A single arginine sat at one end of the binding site on this protein tyrosine phosphatase, the only positively charged side chain on a helical surface rich in alanine, leucine and isoleucine. The binder was a 63-residue miniprotein that laid two helices across that surface.

Target sequence: MNLHPFDTLDLPEGGQILFTPCPGSKTADLVSSVAQLKSAGANAIVTLMPTPELQSNHAASLPDICQQYDLAWFHFPIEDDAAPAEQFAAAWTAHAATVLQILADGGTIAVHCKGGSGRTGLMVAMLLIHRGVPLINVIEQIQEIRPKSLQIPAHLAFISAAAARV

Starting binder: QISSPEDEERLERLAENLRETFRKYLKKNGKNARRFFRAALKVLREDFGDDPEALRRFLEIFQ

The predicted pose of the binder on its target:
């Protein structure tokens, strides 16, 4: 069996976040990747790749496959190597409370971009900030799991501003 | 324009968080330092507009 990789962040008050690359982008195909994330305990998959990027990476059917496995699917688009913009802000307003509630209920979410570190680290940072974790601890915890996360200056500025607003 | 104690407090928290992040994670690399500072100024404009007093206060706190 070809494994789809992920790394787990356990939350002290319950819940888990899986850092993972795009389903189907490693040795496991798209369907097997989603099935493995489900088997690892995921209740939802959070996708940060804009729709054209999903298409280019042969993952456009990801929402349909999530439905087949009874996984919630949330789309928070972030352009690669850029700060989150209008599509992310709209998705955050519409869906962030639901994602945070899954974690508050002790559930597990899988978060991915293409490689599972850059934009994924930013999204995980946003979730931890809104759980009340101090900014420096957020950065430390995420970089312990994925050293390449939170290296982009625009991402660091974005989460620093987000932490100032909570 | 900064017009209330709440605005002052918001600006201070923003500037302090950005300064702490810069000092801890970014000041070692001049290219990343410049990119970070440009991103920080963009966030300042998003939150406080093109208010010269907000910029002055930000720069005092950030430094």
């Amino acid at each position: 069996m070809n494994l789809h990789p992920f790394d787990t962040l356990d939350l002290p008050e319950g819940g888990q976040i899986l850092f993972t690359p795009c389903p189907g982008s490693k040795t496991a195909d798209l369907v097997s990747s989603v099935a493995q994330l489900k088997s690892a305990g995921a209740n939802a998959i959070v996708t940060l790749m804009p729709t054209p990027e999903l298409q280019s990476n042969h993952a456009a059917s990801l929402p349909d496959i999530c439905q087949q496995y009874d996984l919630a699917w949330f789309h928070f688009p972030i352009e690669d190597d850029a700060a989150p913009a209008e599509q992310f802000a709209a998705a955050w307003t519409a869906h962030a409370a639901t994602v945070l509630q899954i974690l508050a209920d002790g559930g597990t979410i899988a978060v991915h971009c293409k490689g599972g570190s850059g934009r994924t680290g930013l999204m995980v940072a946003m979730l931890l900030i809104h759980r009340g974790v101090p900014l420096i601890n957020v950065i430390e915890q995420i970089q312990e799991i994925r050293p390449k996360s939170l290296q982009i200056p625009a991402h660091l500025a974005f989460i620093s501003a987000a932490a100032a607003r909570v | 324009q900064i017009s209330s104690p709440e605005d002052e407090e918001r600006l201070e928290r923003l500037a302090e968080n950005l300064r702490e992040t810069f000092r801890k994670y970014l000041k070692k690399n001049g290219k990343n330092a410049r990119r970070f500072f440009r991103a920080a100024l963009k966030v300042l404009r998003e939150d406080f507009g093109d208010d010269p007093e907000a910029l002055r206060r930000f720069l005092e706190i950030f430094q």

Every structure and outcome here came from computation, so the verdicts reflect predicted interfaces and not measured affinities.

Residues numbered above 100, such as that arginine, Arg165, belong to the target; lower numbers belong to the binder. Each round applied two swaps to the template, meaning the best design so far, and swaps were discarded unless noted as kept.

## Round 1: T21F and F36I

The binder's Thr21 touched the target's Leu156 and hydrogen-bonded to Ser160, while Phe36 covered Pro153, Leu156 and Ala157. The T21F/F36I variant was predicted to be far less able to bind. No reliable bound structure emerged. A ring may have crowded position 21, or isoleucine may have left Phe36's space unfilled.

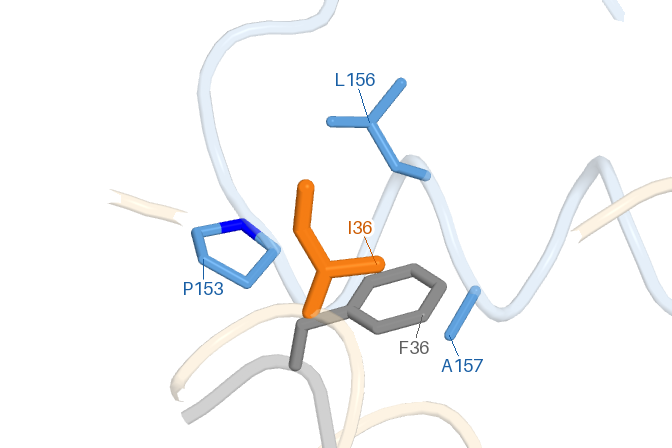
F36I beside Pro153, Leu156 and Ala157, with the old side chain gray, the new one orange and target residues blue. Only one of the repeated predictions is pictured each time, with dashes for its possible hydrogen bonds; the text follows the consensus of the predictions, so the two can differ.

## Round 2: N17F and V43A

Asn17 lay against Leu135 and Ser160, hydrogen-bonding to the serine's backbone, and Val43 touched Ala161. With N17F and V43A, predicted binding deteriorated sharply versus the template. The complex could not be modelled with confidence. Phenylalanine's side chain cannot make that hydrogen bond and alanine has little reach, so either loss could have mattered.

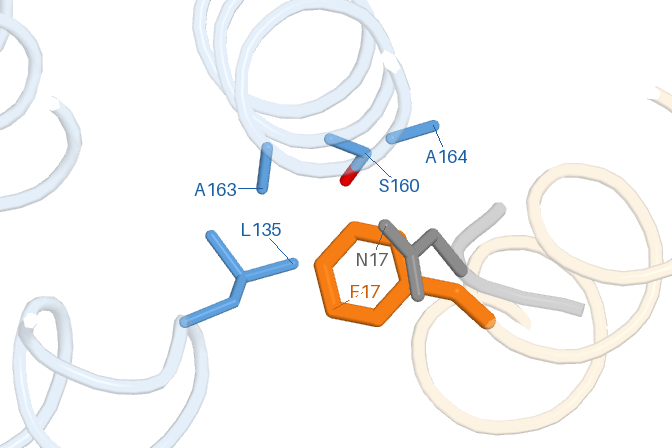
N17F overlaid on the template's pose, near Leu135, Ser160, Ala163 and Ala164.

## Round 3: L18Q and L26V

Leu18 rested on Ala157 and Ser160, and Leu26 on Leu156. If the binder took on L18Q and L26V, its engagement was expected to be severely impaired. Its placement became uncertain. A polar amide facing alanine, or a shortened side chain facing leucine, plausibly weakened the hydrophobic packing.

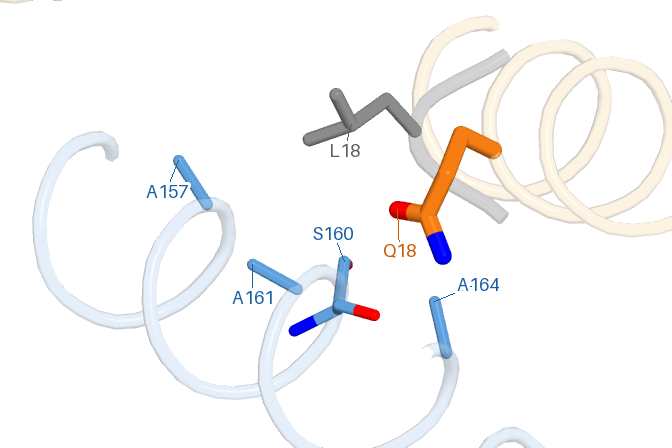
L18Q overlaid on the template's pose, near Ala157, Ser160, Ala161 and Ala164.

## Round 4: E20F and D47Y

Glu20 touched Ile136, and Asp47 formed a salt bridge with Arg165. The E20F/D47Y variant was predicted to be about as able to bind as the template. Phe20 met Leu135 and Ile136, Tyr47 lay against Ala161 and Arg165, and contacts at positions 24 to 26 rearranged. The salt bridge seemed dispensable, perhaps because new packing compensated.

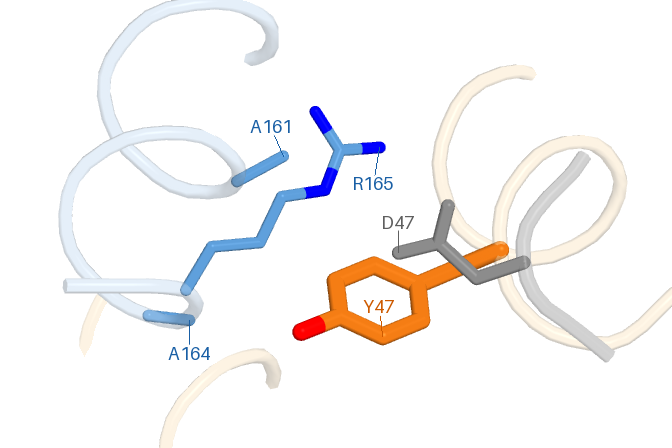
D47Y with Ala161, Ala164 and Arg165.

## Round 5: A39P and A40R

Ala39 sat against Ala154, and Ala40 grazed Ala157. With A39P and A40R, modelled binding fell far below the template's. No dependable pose was found. Proline disrupts helical hydrogen bonding, and arginine may have been too bulky where alanine faced alanine.

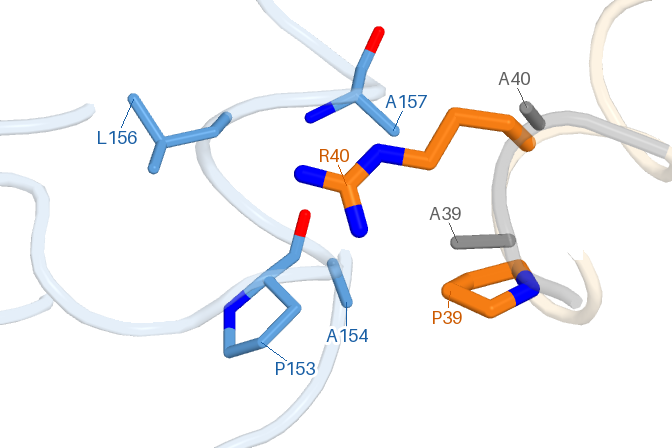
A39P and A40R overlaid on the template's pose, near Pro153, Ala154, Leu156 and Ala157.

## Round 6: N17K and A40M

Asn17 held its hydrogen bond to the Ser160 backbone, and Ala40 lay at the edge of Ala157. Taking on N17K and A40M was expected to impair engagement greatly. The binder's position was left unresolved. As in rounds 2 and 5, longer side chains here may not have fitted, though neither position was tested alone.

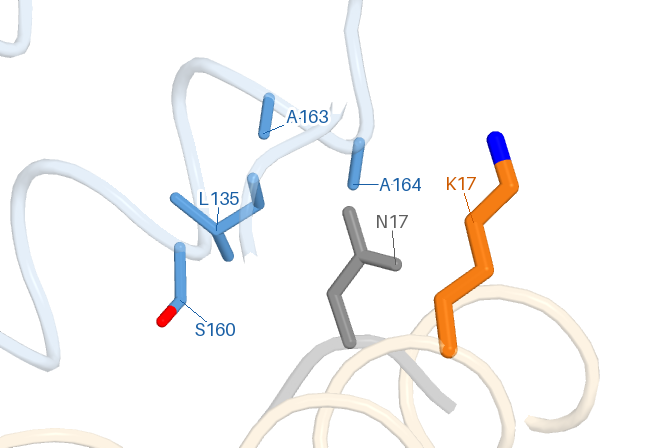
N17K with Leu135, Ser160, Ala163 and Ala164.

## Round 7: Y25W and F36L

Tyr25 leaned on Ile139, and Phe36 spanned Pro153, Leu156 and Ala157. The Y25W/F36L variant was predicted to be much less able to bind. The binder shifted: Trp25 moved onto Pro153 and Leu156, and Leu36 retained only Pro153. Leu18 lost Ala157, and Thr21 lost Leu156 and Ser160. Tryptophan may have intruded where the smaller leucine left room, displacing the first helix.

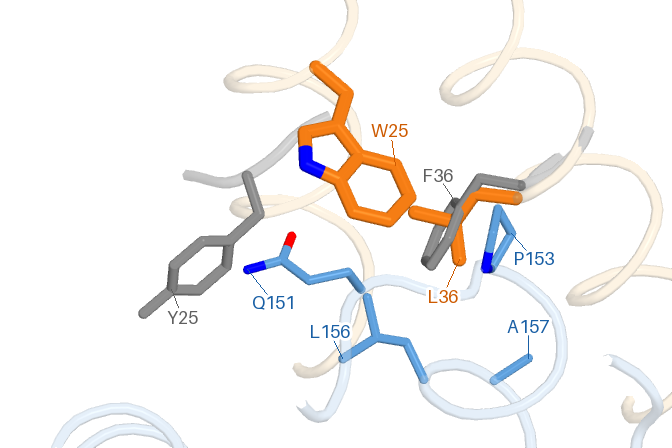
Y25W and F36L near Gln151, Pro153, Leu156 and Ala157, with the old binder superimposed on the new pose.

## Round 8: R10L and F22Y

Neither Arg10 nor Phe22 made a consistent contact with the target. With R10L and F22Y, predicted binding improved over the template, and both swaps were kept. Leu10 settled against Ala164 and Arg165, while Tyr22 remained out of contact. Leucine probably extended the hydrophobic interface and removed a positive charge near Arg165, although an indirect contribution from Tyr22 could not be excluded.

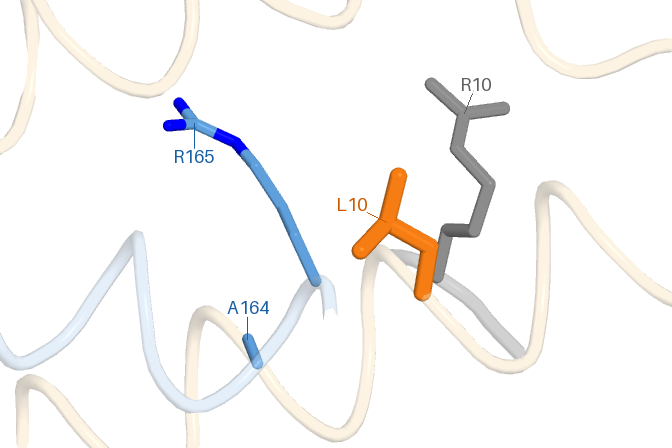
R10L with Ala164 and Arg165.

## Round 9: T21L and K24Y

Thr21 linked Leu156 and Ser160, and Lys24 lay along Ile136. If the binder adopted T21L and K24Y, its engagement was expected to be badly impaired. Leu21 reached Leu135, Ile139 and Leu156, but Tyr24 only skimmed the surface. Leu26 lost Pro153 and Leu156, and Asn32 lost Pro153. The added bulk may have levered these neighbours away.

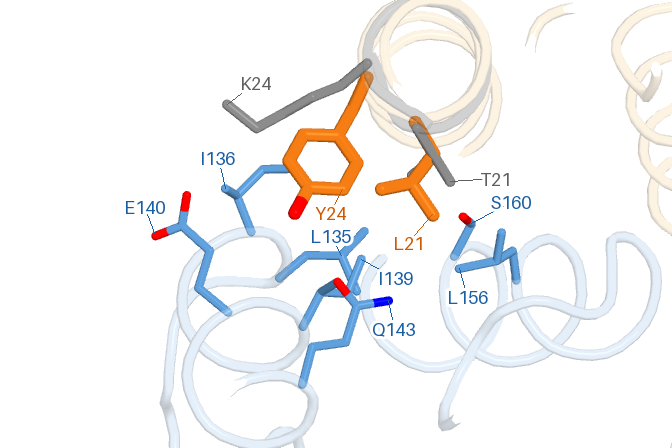
T21L and K24Y among Leu135, Ile136, Ile139, Glu140, Gln143, Leu156 and Ser160.

## Round 10: L18I and L26F

Leu18 met Ala157 and Ser160, and in this template Leu26 touched both Pro153 and Leu156. The L18I/L26F variant was predicted to bind about equally well. Ile18 made only glancing contact, while Phe26 kept both partners. Unlike the swaps in round 3, these preserved hydrophobic bulk, which may explain the tolerance.

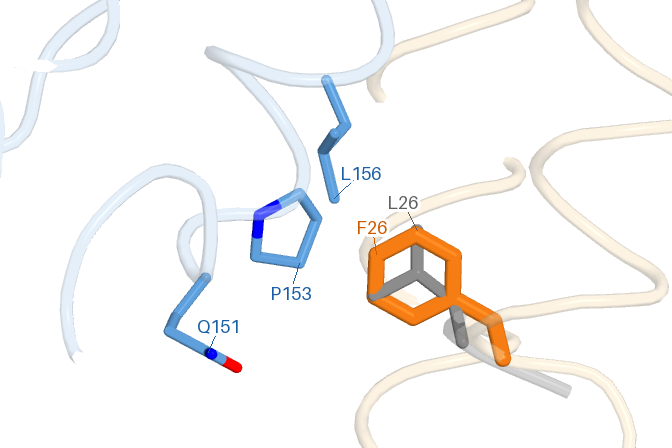
L26F with Gln151, Pro153 and Leu156.

## Round 11: T21V and D47M

Thr21 still hydrogen-bonded to Ser160 beside Leu156, and Asp47 still paired with Arg165. With T21V and D47M, modelled binding rose above the template's, and both swaps were kept. Val21 touched Leu135 and Leu156, and Met47 lay against Arg165, though Leu26 lost Pro153 and Val43 lost Ala161.

Valine has threonine's shape with a methyl in place of the hydroxyl, so it probably suited this greasy spot without the bulk of leucine or phenylalanine. Methionine can pack along arginine's hydrocarbon stem. Either swap, or both, could have supplied the gain.

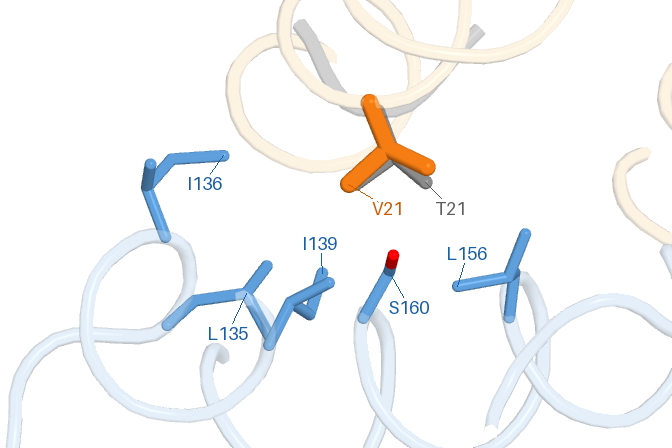
T21V with Leu135, Ile136, Ile139, Leu156 and Ser160.

## Round 12: R23E and V43E

Arg23 had no lasting target contact, and Val43 now rested on Ala157. Taking on R23E and V43E was expected to leave engagement roughly preserved. Glu23 stayed clear of the target, Glu43 touched Ala157, Phe158 and Ala161, and Met47 gained Ala161. Glutamate may have packed through its carbons while keeping its charge near solvent.

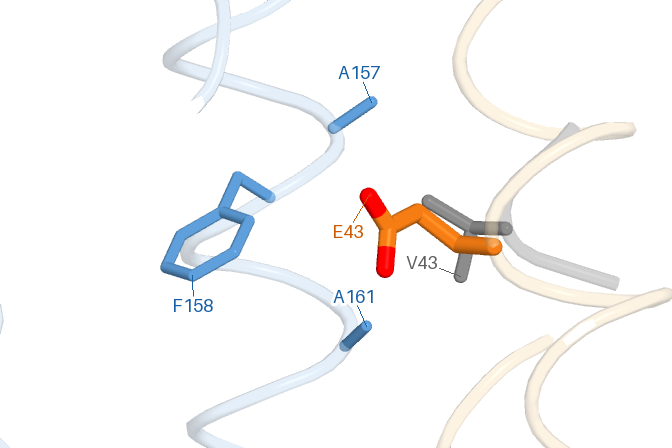
V43E with Ala157, Phe158 and Ala161.

## Round 13: E20D and L26F

Glu20 lay against Ile136, and Leu26 against Leu156. The E20D/L26F variant was predicted to be about as capable a binder as the template. Asp20 scarcely reached Ile136, and Phe26 added Pro153, but Asn32 lost Pro153 and Ala39 lost Ala154. The ring apparently redistributed contact with no net benefit.

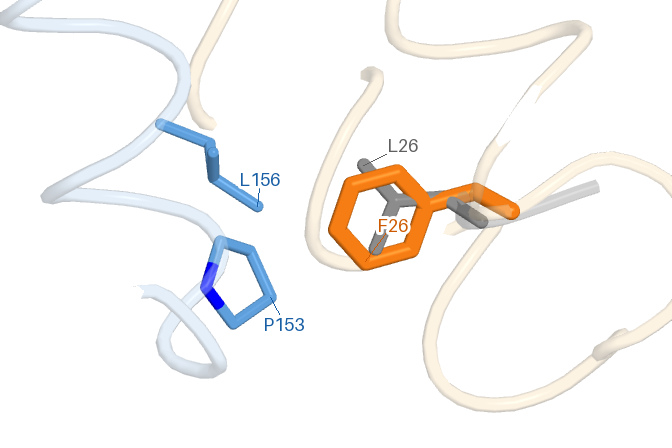
L26F with Pro153 and Leu156.

## Round 14: L14V and A39K

Leu14 covered Ala161, and Ala39 faced Ala154. With L14V and A39K, predicted binding deteriorated steeply. Val14 kept Ala161 and Lys39 met Pro153, but the binder slid. Despite new contacts with Ile139, Glu140 and Gln151, Leu10 lost Ala164 and Leu18 lost Ala157 and Ser160. Shortening one side chain while lengthening another may have tilted the helices.

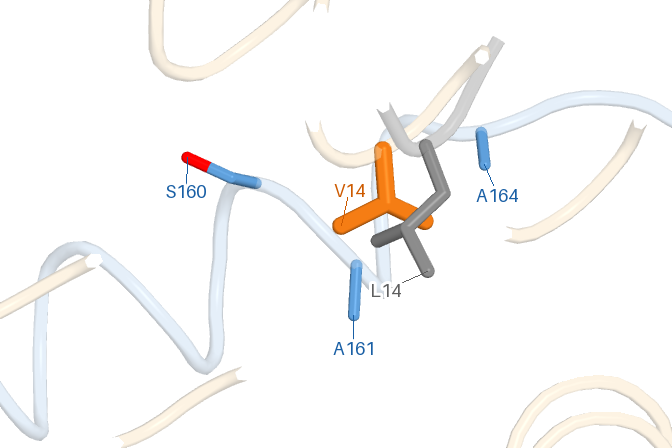
L14V with Ser160, Ala161 and Ala164.

## Round 15: L14R and M47F

Leu14 sat on Ala161, and Met47 alongside Arg165. If the binder took on L14R and M47F, its engagement was expected to suffer heavily. No trustworthy complex resulted. Since an aromatic ring at 47 had been tolerated in round 4, the likelier cause was Arg14, which placed a charge against a nonpolar patch.

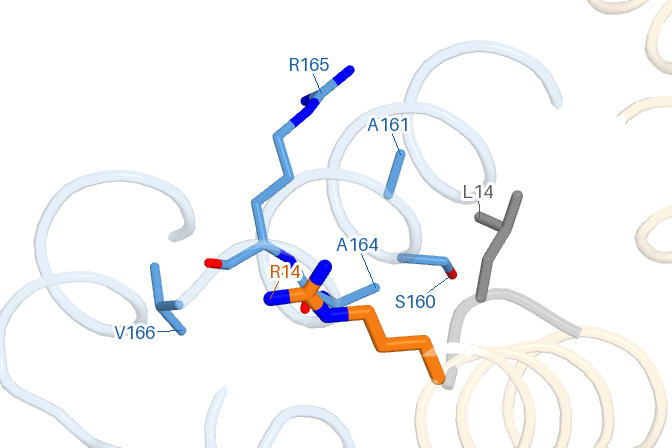
L14R overlaid on the template's pose, near Ser160, Ala161, Ala164, Arg165 and Val166.

## Round 16: Y25K and F36L

Tyr25 contacted Ile139, and Phe36 lay over Pro153, Leu156 and Ala157. The Y25K/F36L variant was predicted to be less able to bind. Both new residues kept those partners, and Arg13 gained backbone hydrogen bonds to Ala163 and Val166, but Val21 lost Leu135 and Ala39 lost Ala154. Slimmer side chains probably covered the same surface less fully than the rings had.

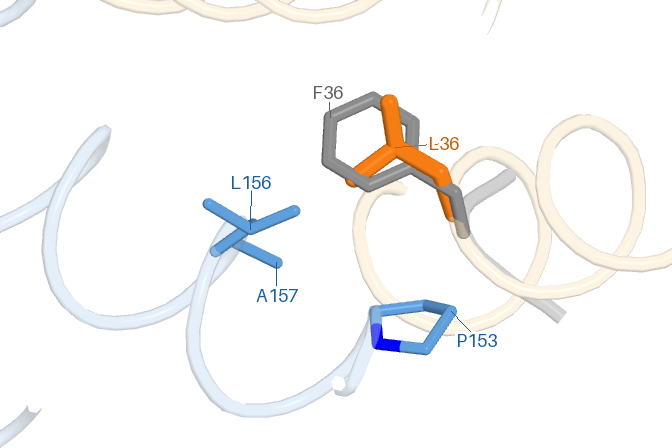
F36L with Pro153, Leu156 and Ala157.

## Round 17: L10F and E20L

Leu10 touched Ala164 and Arg165, and Glu20 touched Ile136. With L10F and E20L, modelled binding declined versus the template. Phe10 kept both partners and Leu20 only brushed Ile136, while Val43 lost Ala157 and Met47 lost Arg165. Position 20 had tolerated other swaps, so the ring at 10 may have nudged the second helix away.

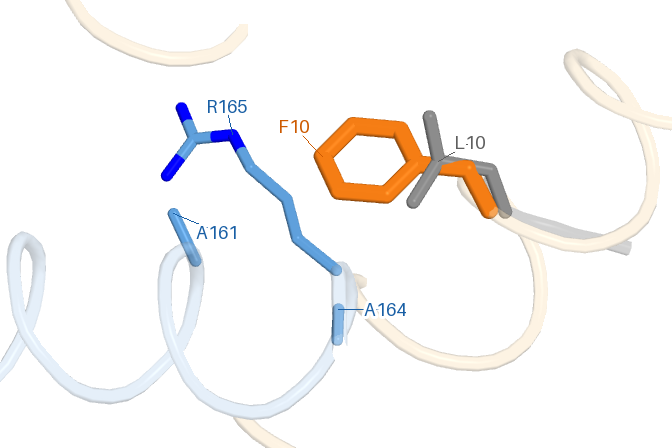
L10F with Ala161, Ala164 and Arg165.

## Round 18: L14R and F36Y

Leu14 capped Ala161, and Phe36 filled the space by Pro153, Leu156 and Ala157. Adopting L14R and F36Y was expected to impair engagement drastically. The modelling gave no convincing bound arrangement. Arg14, shared with round 15, was again a suspect, so the cost of tyrosine's extra hydroxyl remained unknown.

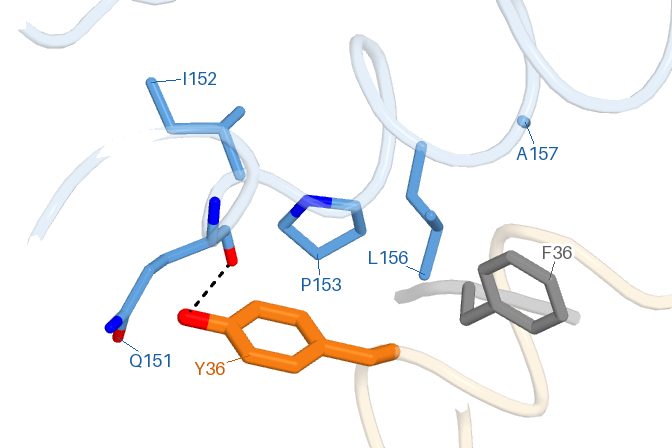
F36Y with Gln151, Ile152, Pro153, Leu156 and Ala157.

## Round 19: Y25R and V43N

Tyr25 rested on Ile139, and Val43 on Ala157. The Y25R/V43N variant was predicted to be far less able to bind. Arg25 turned toward Gln151 and Leu156, hydrogen-bonding to Leu150 and Gln151, and Asn43 hydrogen-bonded to the Ala157 backbone. Leu26 lost Leu156, and Ala39 lost Ala154. The new bonds apparently did not repay the lost packing and the cost of shedding water.

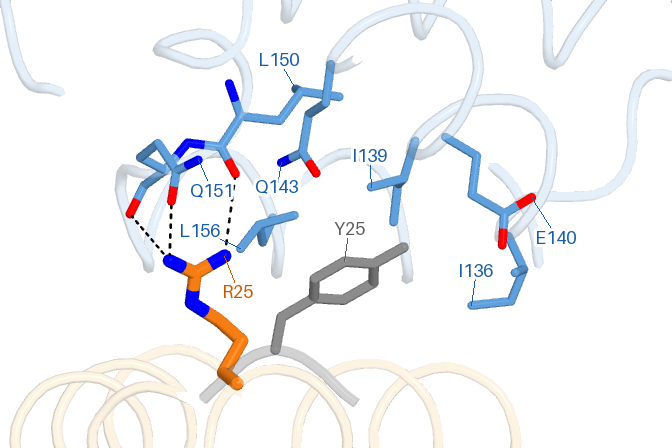
Y25R among Ile136, Ile139, Glu140, Gln143, Leu150, Gln151 and Leu156.

## What the target asked of a binder

The best design was the round 11 template, carrying R10L, T21V, F22Y and D47M. It was predicted to bind far better than the start, with a confidently modelled interface.

Final binder: QISSPEDEELLERLAENLREVYRKYLKKNGKNARRFFRAALKVLREMFGDDPEALRRFLEIFQ

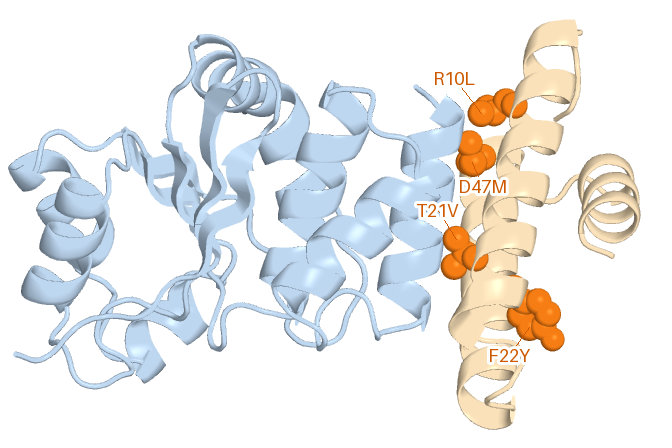
The final complex, with the target pale blue, the binder pale orange and the changed side chains as orange spheres.

Because swaps came in pairs, the preference at any single position remained an inference. The predictions favored closely fitted hydrophobic side chains over the target's alanine-rich helix: leucine at 10 against Ala164 and Arg165, leucine at 14 over Ala161, and leucine or isoleucine at 18. Compact valine suited position 21, between Leu135 and Leu156. Methionine suited 47, where Arg165 served as a packing surface and needed no acidic partner.

They also favored keeping Phe36 over Pro153, Leu156 and Ala157, Tyr25 against Ile139, and small alanines at 39 and 40. Among polar residues, Asn17 and the untested Arg13 hydrogen-bonded to the target's backbone, and Lys24 paired with Glu140 in the final model. There was some latitude at 20 and 23, at 26 for phenylalanine, and at 43 for glutamate.

The predictions argued against a charge at 14, a polar group at 18, extra bulk at 17, 21, 39 or 40, proline within a helix, and giving up the rings at 25 and 36. Above all, they favored swaps that left both helices seated, since new contacts did not rescue designs whose central packing had slipped.